Student: The target is a response regulatory domain-containing protein from Pseudomonas.

Target sequence: MSVRTDEEISLPKVFLVEDETMLAMLMEMMLEDLGFATAYHASTLGEGIEYARNGDYDLAILDINIIGGNSFPIAAEIAHRGIPFMFCSGYGRLGIPEAWVDQRCVAKPFSARQLDDALAELLQA

Starting binder: PTPKEARLMELYQILPMMQAYGADQADAEAKSTSGIDRRRYRNLKKRHNVLIGMLIAEIERVKA

Backbone model:
Amino acid sequence: MSVRTDEEISLPKVFLVEDETMLAMLMEMMLEDLGFATAYHASTLGEGIEYARNGDYDLAILDINIIGGNSFPIAAEIAHRGIPFMFCSGYGRLGIPEAWVDQRCVAKPFSARQLDDALAELLQA
Amino acid sequence: PTPKEARLMELYQILPMMQAYGADQADAEAKSTSGIDRRRYRNLKKRHNVLIGMLIAEIERVKA
């Protein structure tokens, strides 16, 4: 086992885009339990685009429908940076355009285990 | 659907996720043999109970 010699432990940092505050709070609890940090939580399209471009994160979880529209412009910014991400949706893959047809999507409602499995797959990619 | 109906649909999607999370935490607590772990799960349970209370109150507010 590699010995960490610095004084900090760095968890994978998740950028979360979710406009429902209570779901975001639940997801942050799940992420904490799973060994992830939440780098930032964006609740609107504009806020999300700004952080997608400029923020420091290792992966992202994007609700498809958010205040201000949909998260596909945010996804484009993240993909441009080469950072892995997934969608989550209450409608499954309904409404996902051709550009994102191969992108992972987790259906609401989902469990902490389903979230963990999806995150592990993203990090292996 | 009206804005009210759409809001309720969103909230009702969250409820089973919170219930399942609470059940998973209760199961993990029951299996714990560490005093530190049991205290951690009890603190998480308190946070979770607050969150469920907030969700129920919001559902009632929107329905009114």
């Amino acid at each position: 086992m590699s010995v960490r010699t610095d004084e900090e432990i760095s968890l994978p940092k998740v950028f979360l885009v979710e406009d429902e505050t209570m779901l975001a709070m639940l997801m942050e609890m799940m992420l904490e339990d799973l060994g992830f940090a939440t780098a930032y939580h964006a609740s609107t399209l504009g806020e999300g685009i700004e952080y997608a471009r400029n923020g420091d994160y290792d992966l992202a979880i994007l609700d498809i429908n958010i205040i201000g529209g949909n998260s596909f412009p945010i996804a484009a910014e993240i993909a441009h940076r080469g950072i892995p991400f997934m969608f989550c949706s209450g409608y499954g893959r309904l409404g996902i355009p051709e550009a994102w047809v191969d992108q992972r999507c987790v259906a609401k409602p989902f469990s902490a285990r389903q979230l963990d499995d999806a995150l592990a797959e993203l990090l292996q990619a | 659907p009206t804005p009210k109906e759409a809001r309720l649909m969103e909230l009702y999607q969250i409820l089973p996720m919170m219930q399942a999370y609470g059940a998973d935490q209760a199961d993990a607590e029951a299996k714990s043999t560490s005093g530190i772990d049991r205290r951690r799960y009890r603190n998480l349970k308190k946070r979770h109970n607050v969150l469920i209370g907030m969700l129920i109150a919001e559902i009632e507010r929107v329905k009114a």

All structures and outcomes here are computed predictions, untested by experiment.

The first candidate is L11Y, in the binder's first helix, where Leu11 only grazes the target's Glu20 and Met22. What happens?

Tutor: The edit is predicted to impair binding, so the starting binder remains the working design. Tyr11 rests against the target's Glu20, but other contacts shift. The binder's Glu10 now lies near the target's Lys108 and Asp63, and its Met54 loses the target's Met25. The larger ring may disturb how the helices sit.

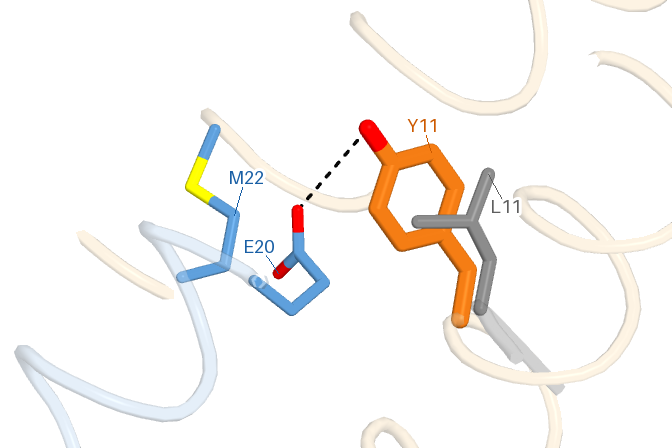
L11Y beside the target's Glu20 and Met22, with the old side chain gray, the new one orange and target residues blue. Here and below, any dashes link polar atoms that lie close in one sampled model; the discussion ignores those that don't recur across predictions.

Student: In the same helix, Ile14 lies against the target's Glu20 and Leu23. How does I14S fare?

Tutor: It is predicted to impair binding severely, and Ile14 stays. No reliable placement of the binder emerges, so there are no new contacts to describe. Serine is small and polar, and probably cannot replace the hydrophobic cover that isoleucine gives the target's Leu23.

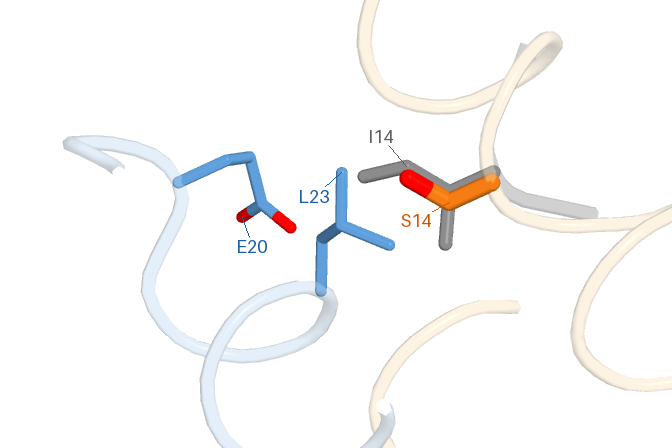
I14S with the target's Glu20 and Leu23.

Student: Farther along that helix, Tyr21 contacts the target's Leu26, Met29 and Met30. What about Y21F?

Tutor: This is predicted to improve binding, and Phe21 enters the working design. The ring keeps the same partners, while the binder's Pro16 loses contact with the target's Pro109. Phenylalanine is tyrosine without the hydroxyl, so a likely reason is that this greasy patch favors a ring with no polar group to strip of water.

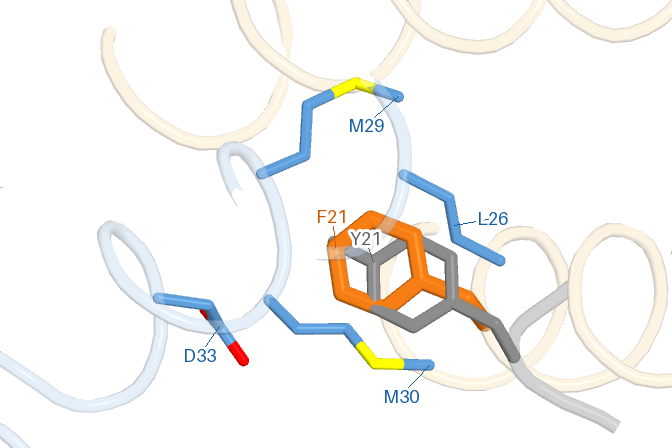
Y21F among the target's Leu26, Met29, Met30 and Asp33.

Student: The binder's Leu11 now just brushes the target's Met22. What does L11H do?

Tutor: Binding is predicted to be greatly impaired, so Leu11 is kept. His11 makes only faint contact with the target's Glu20 and Met22, and the binder's Arg7 loses its salt bridge to that glutamate, although Pro16 regains the target's Pro109. Both histidine and tyrosine put a ring with polar character here, which may fit the edge of the interface less comfortably than leucine.

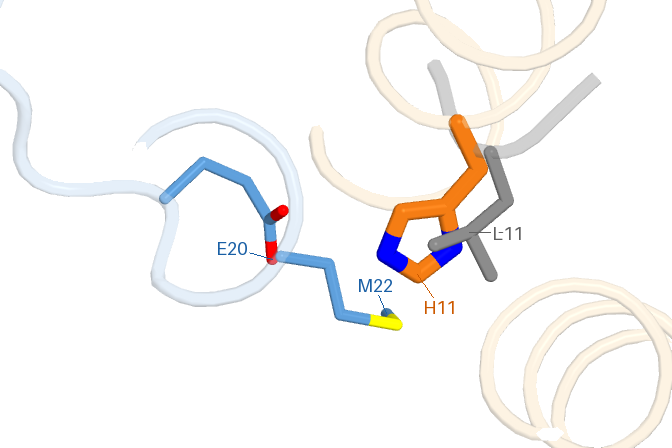
L11H near the target's Glu20 and Met22.

Student: On the binder's second helix, Leu51 nestles against the target's Met22, Met25 and Leu26. What is the result of L51F?

Tutor: The edit is predicted to impair binding sharply and is not carried forward. Phe51 touches the target's Met25 and Met29 but no longer Met22 or Leu26, and the binder's Met18 also loses the target's Met22. Being hydrophobic seems insufficient here, perhaps because a broad, flat ring cannot settle where the branched leucine does.

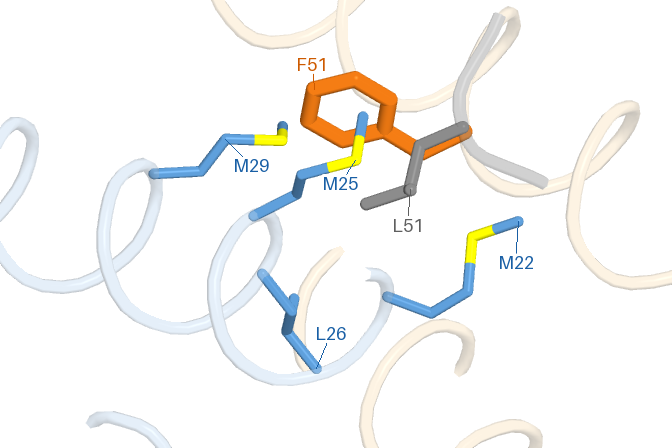
L51F with the target's Met22, Met25, Leu26 and Met29.

Student: And L51E, replacing that same leucine against the target's Met22, Met25 and Leu26?

Tutor: It too is predicted to impair binding severely, so the working design keeps Leu51. The modelled complex is too uncertain for its contacts to be read. Burying a negative charge among methionines and leucine is generally costly, and that is a plausible cause.

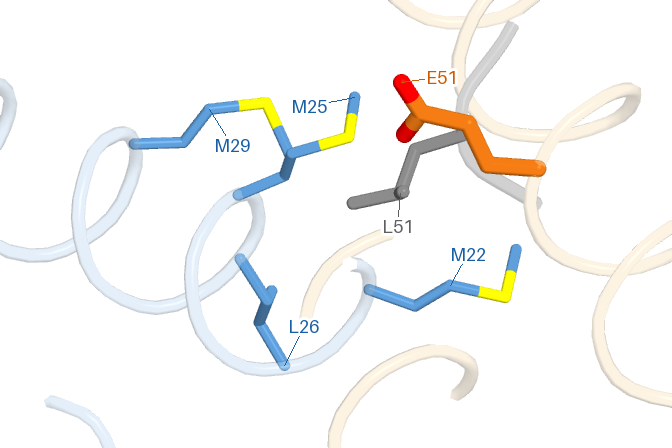
L51E with the target's Met22, Met25, Leu26 and Met29.

Student: Back on the first helix, the binder's Met18 leans on the target's Met22 and Leu26. How does M18A compare?

Tutor: It is predicted to improve binding greatly, and Ala18 joins Phe21 in the working design. Alanine still touches the target's Leu26 and gives up Met22, so the contacts alone do not explain the gain. Possibly the long methionine crowds the interface and a methyl group lets the surfaces fit more easily. Alanine also favors helices and has no flexible side chain to immobilize.

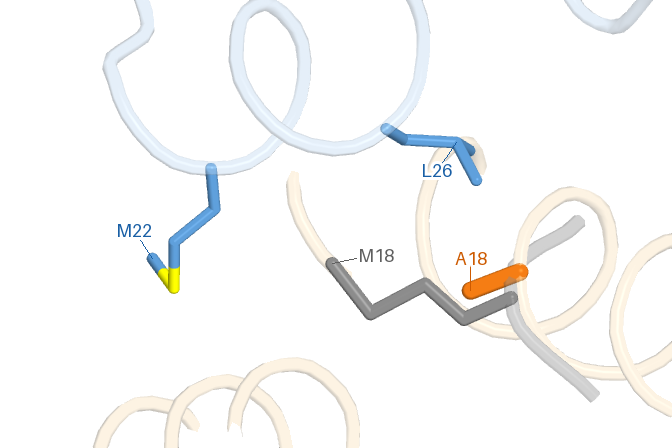
M18A beside the target's Met22 and Leu26.

Student: In this working design, Leu44 on the second helix contacts the target's Met29. What follows from L44W?

Tutor: Predicted binding is about the same, and Leu44 stays. Trp44 also rests on the target's Met29. Elsewhere, the binder's Phe21 reaches the target's Ala112, while its Leu51 loses the target's Met29. These shifts may offset each other, and the larger side chain finds no new partner of its own.

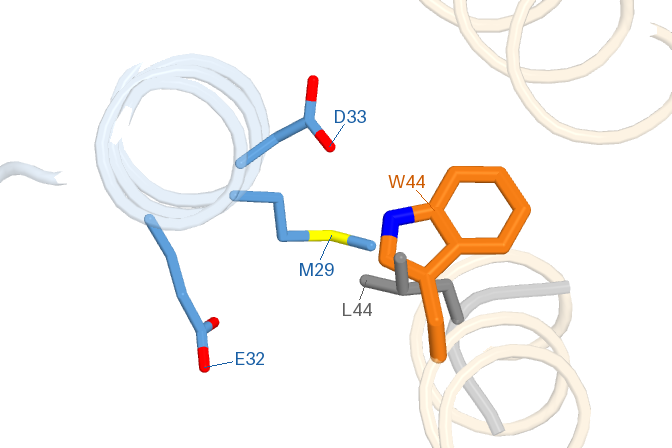
L44W near the target's Met29, Glu32 and Asp33.

Student: The binder's Leu51 currently spans the target's Met22, Met25, Leu26 and Met29. What about L51V?

Tutor: Valine is predicted to impair binding, so leucine is retained. Val51 holds the target's Met25 and Met29 but loses Met22 and Leu26, and the binder's Leu44 comes away from the target's Met29. The smaller valine and the larger phenylalanine give up the same partners. Taken with the glutamate result, this suggests a site that favors a nonpolar side chain of leucine's particular length and shape.

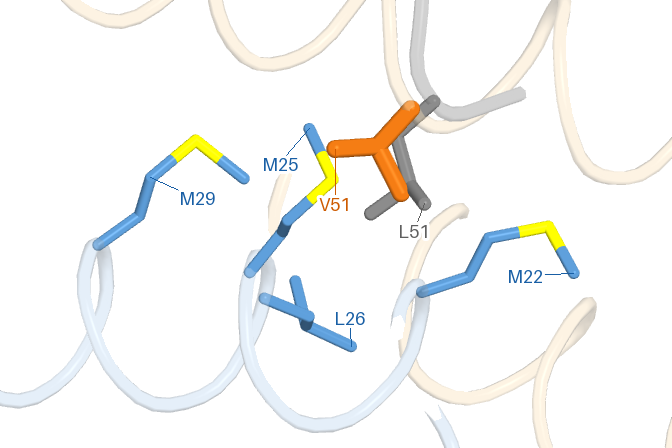
L51V with the target's Met22, Met25, Leu26 and Met29.

Student: The binder's Phe21 touches the target's Leu26, Met29, Met30 and Asp33. With Ala18 in place, what does F21Y do?

Tutor: Restoring the hydroxyl is predicted to impair binding, and Phe21 remains. Tyr21 contacts the target's Leu26, Met29, Met30 and Ala112, and forms a hydrogen bond to the backbone of Met29. However, the binder's Leu44 and Leu51 both lose that methionine. The new bond may not repay the lost packing and the cost of taking the hydroxyl out of water. The predictions prefer phenylalanine with either methionine or alanine at binder position 18.

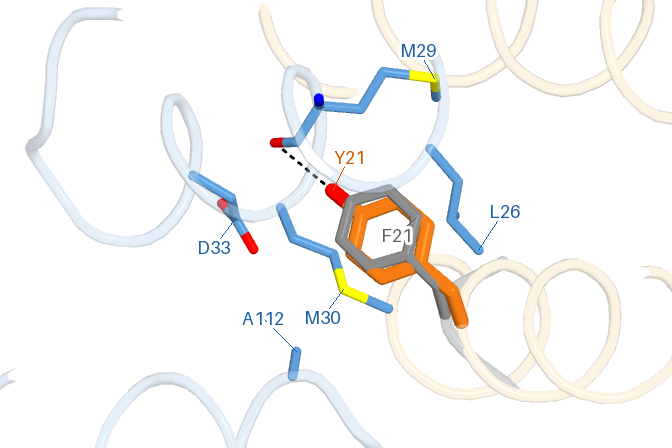
F21Y among the target's Leu26, Met29, Met30, Asp33 and Ala112.

Student: His48, on the binder's second helix, only skims the target's Met29. How does H48V turn out?

Tutor: Binding is predicted to improve, so the working design now carries Val48 along with Ala18 and Phe21. Valine makes fuller contact with the target's Met29, and a compact nonpolar group probably suits that methionine better than a polar imidazole ring. The gain comes even though the binder's Glu10 now sits near the target's Asp19 and Glu20, which share its negative charge.

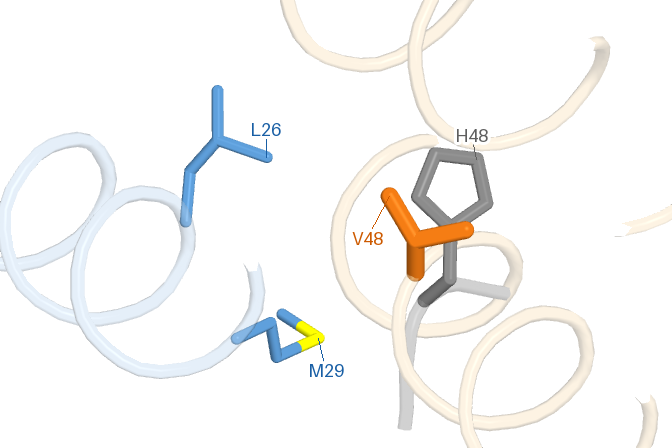
H48V beside the target's Leu26 and Met29.

Student: Ala57, toward the end of that helix, has no lasting contact with the target. What is the effect of A57R?

Tutor: The edit is predicted to leave binding essentially unchanged, and it is not adopted. Arg57 finds no consistent partner either. A positive charge probably has little to offer when no acidic target side chain is placed to meet it.

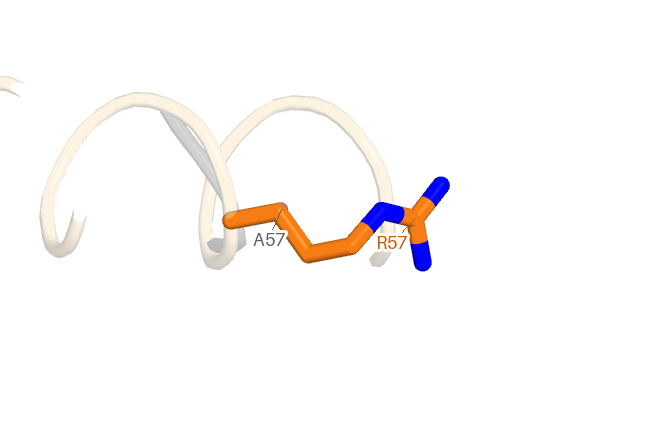
A57R on the binder, with no target residue close enough to be drawn.

Student: The binder's Met54 sits against the target's Met22 and Met25. What happens with M54Q?

Tutor: There is little change in predicted binding, so Met54 stays. Gln54 touches the same methionines only lightly. Since that packing can loosen without a clear cost, binder position 54 appears to matter less than position 51, about a helical turn away.

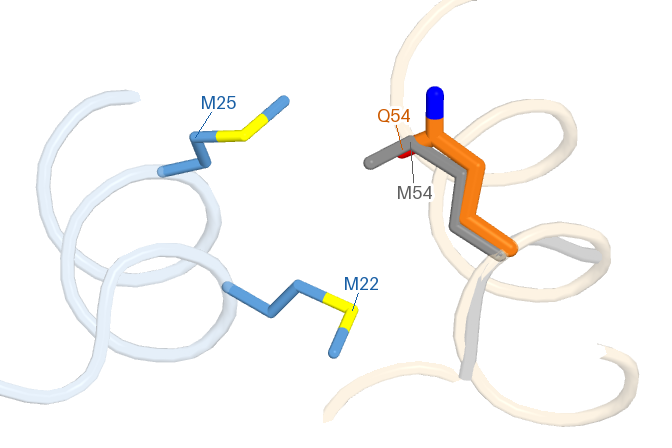
M54Q with the target's Met22 and Met25.

Student: On the first helix, Glu10 lies against the target's Glu20, close to the negative charges of both that residue and the target's Asp19. How does E10N fare?

Tutor: Binding is predicted to stay about level, and Glu10 is kept. The neutral Asn10 has no persistent contact with the target, so the like-charge pairing and the packing disappear together. The two effects might cancel, or both might be weak.

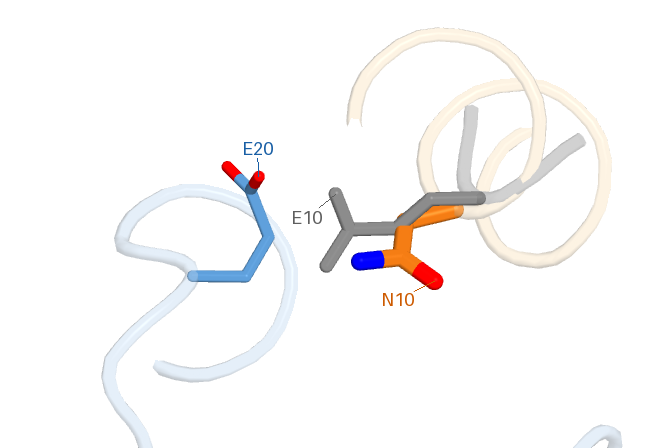
E10N near the target's Glu20.

Student: What about E10P, replacing the same glutamate beside the target's Asp19 and Glu20?

Tutor: Again the prediction is for no real change in binding, and the working design stands. Pro10 just grazes the target's Glu20. Proline often disrupts helices, and the contacts do not explain why it is tolerated here. With the asparagine result, this suggests that the interface depends little on this side chain.

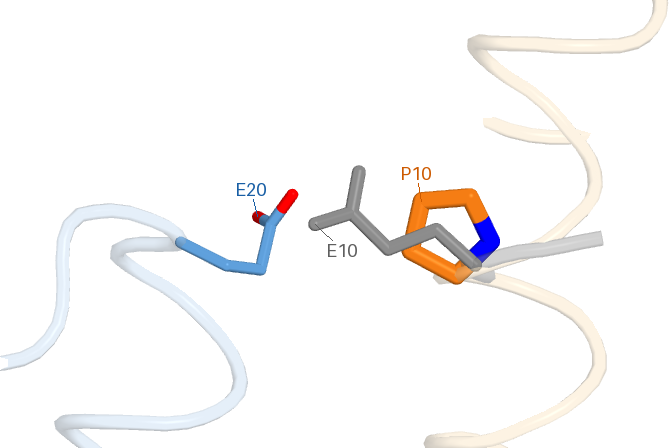
E10P near the target's Glu20.

Student: The binder's Arg7, also on the first helix, forms a salt bridge with the target's Glu20. What does R7K do?

Tutor: This candidate is expected to bind about as well as the working design, so Arg7 remains. Lys7 makes the same salt bridge, which suggests that either positive side chain can serve.

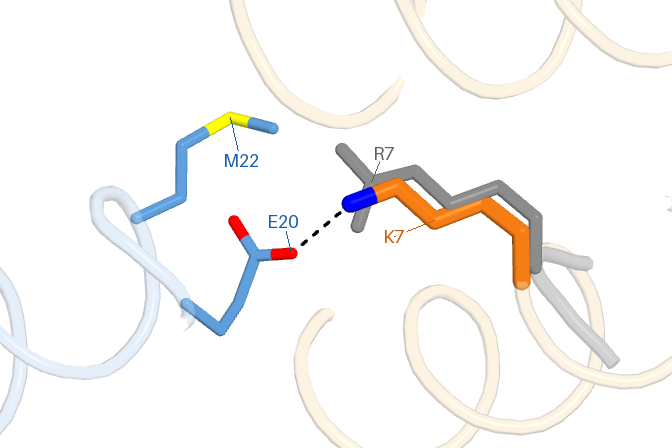
R7K with the target's Glu20 and Met22.

Student: Which candidate is best overall?

Tutor: The one combining M18A, Y21F and H48V. Together these edits are predicted to improve binding greatly over the starting binder, and the interface is modelled with confidence.

Final binder: PTPKEARLMELYQILPMAQAFGADQADAEAKSTSGIDRRRYRNLKKRVNVLIGMLIAEIERVKA

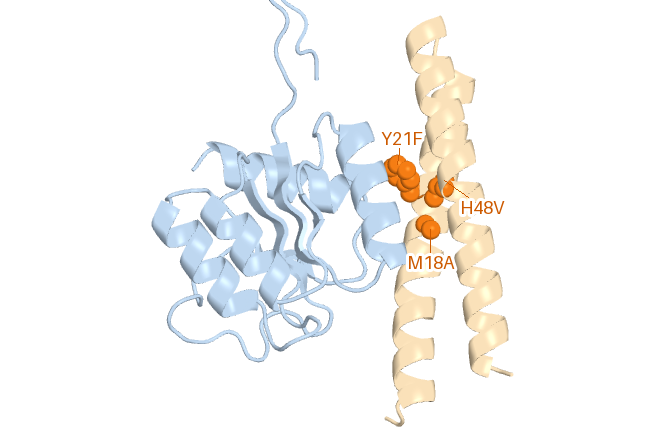
The whole final complex, with the target pale blue, the binder pale orange and the side chains changed by M18A, Y21F and H48V as orange spheres.

Student: What does this target want from a binder?

Tutor: The predictions favor well-fitted nonpolar side chains over the target's helical patch of Met22, Leu23, Met25, Leu26, Met29 and Met30. On the binder's first helix, that means a substantial hydrophobic residue such as Ile14, a small one such as Ala18 and a ring without a hydroxyl at Phe21. On the second, it means a compact Val48 against the target's Met29, and Leu51 to reach the target's Met22 and Leu26. The binder's Met17 also covers the target's Leu23, Leu26, Pro109 and Phe110, though no candidate tests its importance.

Around that patch, the modelled binder pairs Arg7 with the target's Glu20, Arg47 with the target's Glu32, and Gln25 and Arg40 with the target's Asp33. Of these binder residues, only Arg7 is varied, and lysine does about as well. The edits at binder positions 10, 44, 54 and 57 make little predicted difference.

In the binder, the predictions argue against tyrosine or histidine at position 11, serine at 14, methionine at 18, tyrosine at 21 and histidine at 48. At position 51 they favor leucine over the bulkier phenylalanine, the shorter valine and the charged glutamate.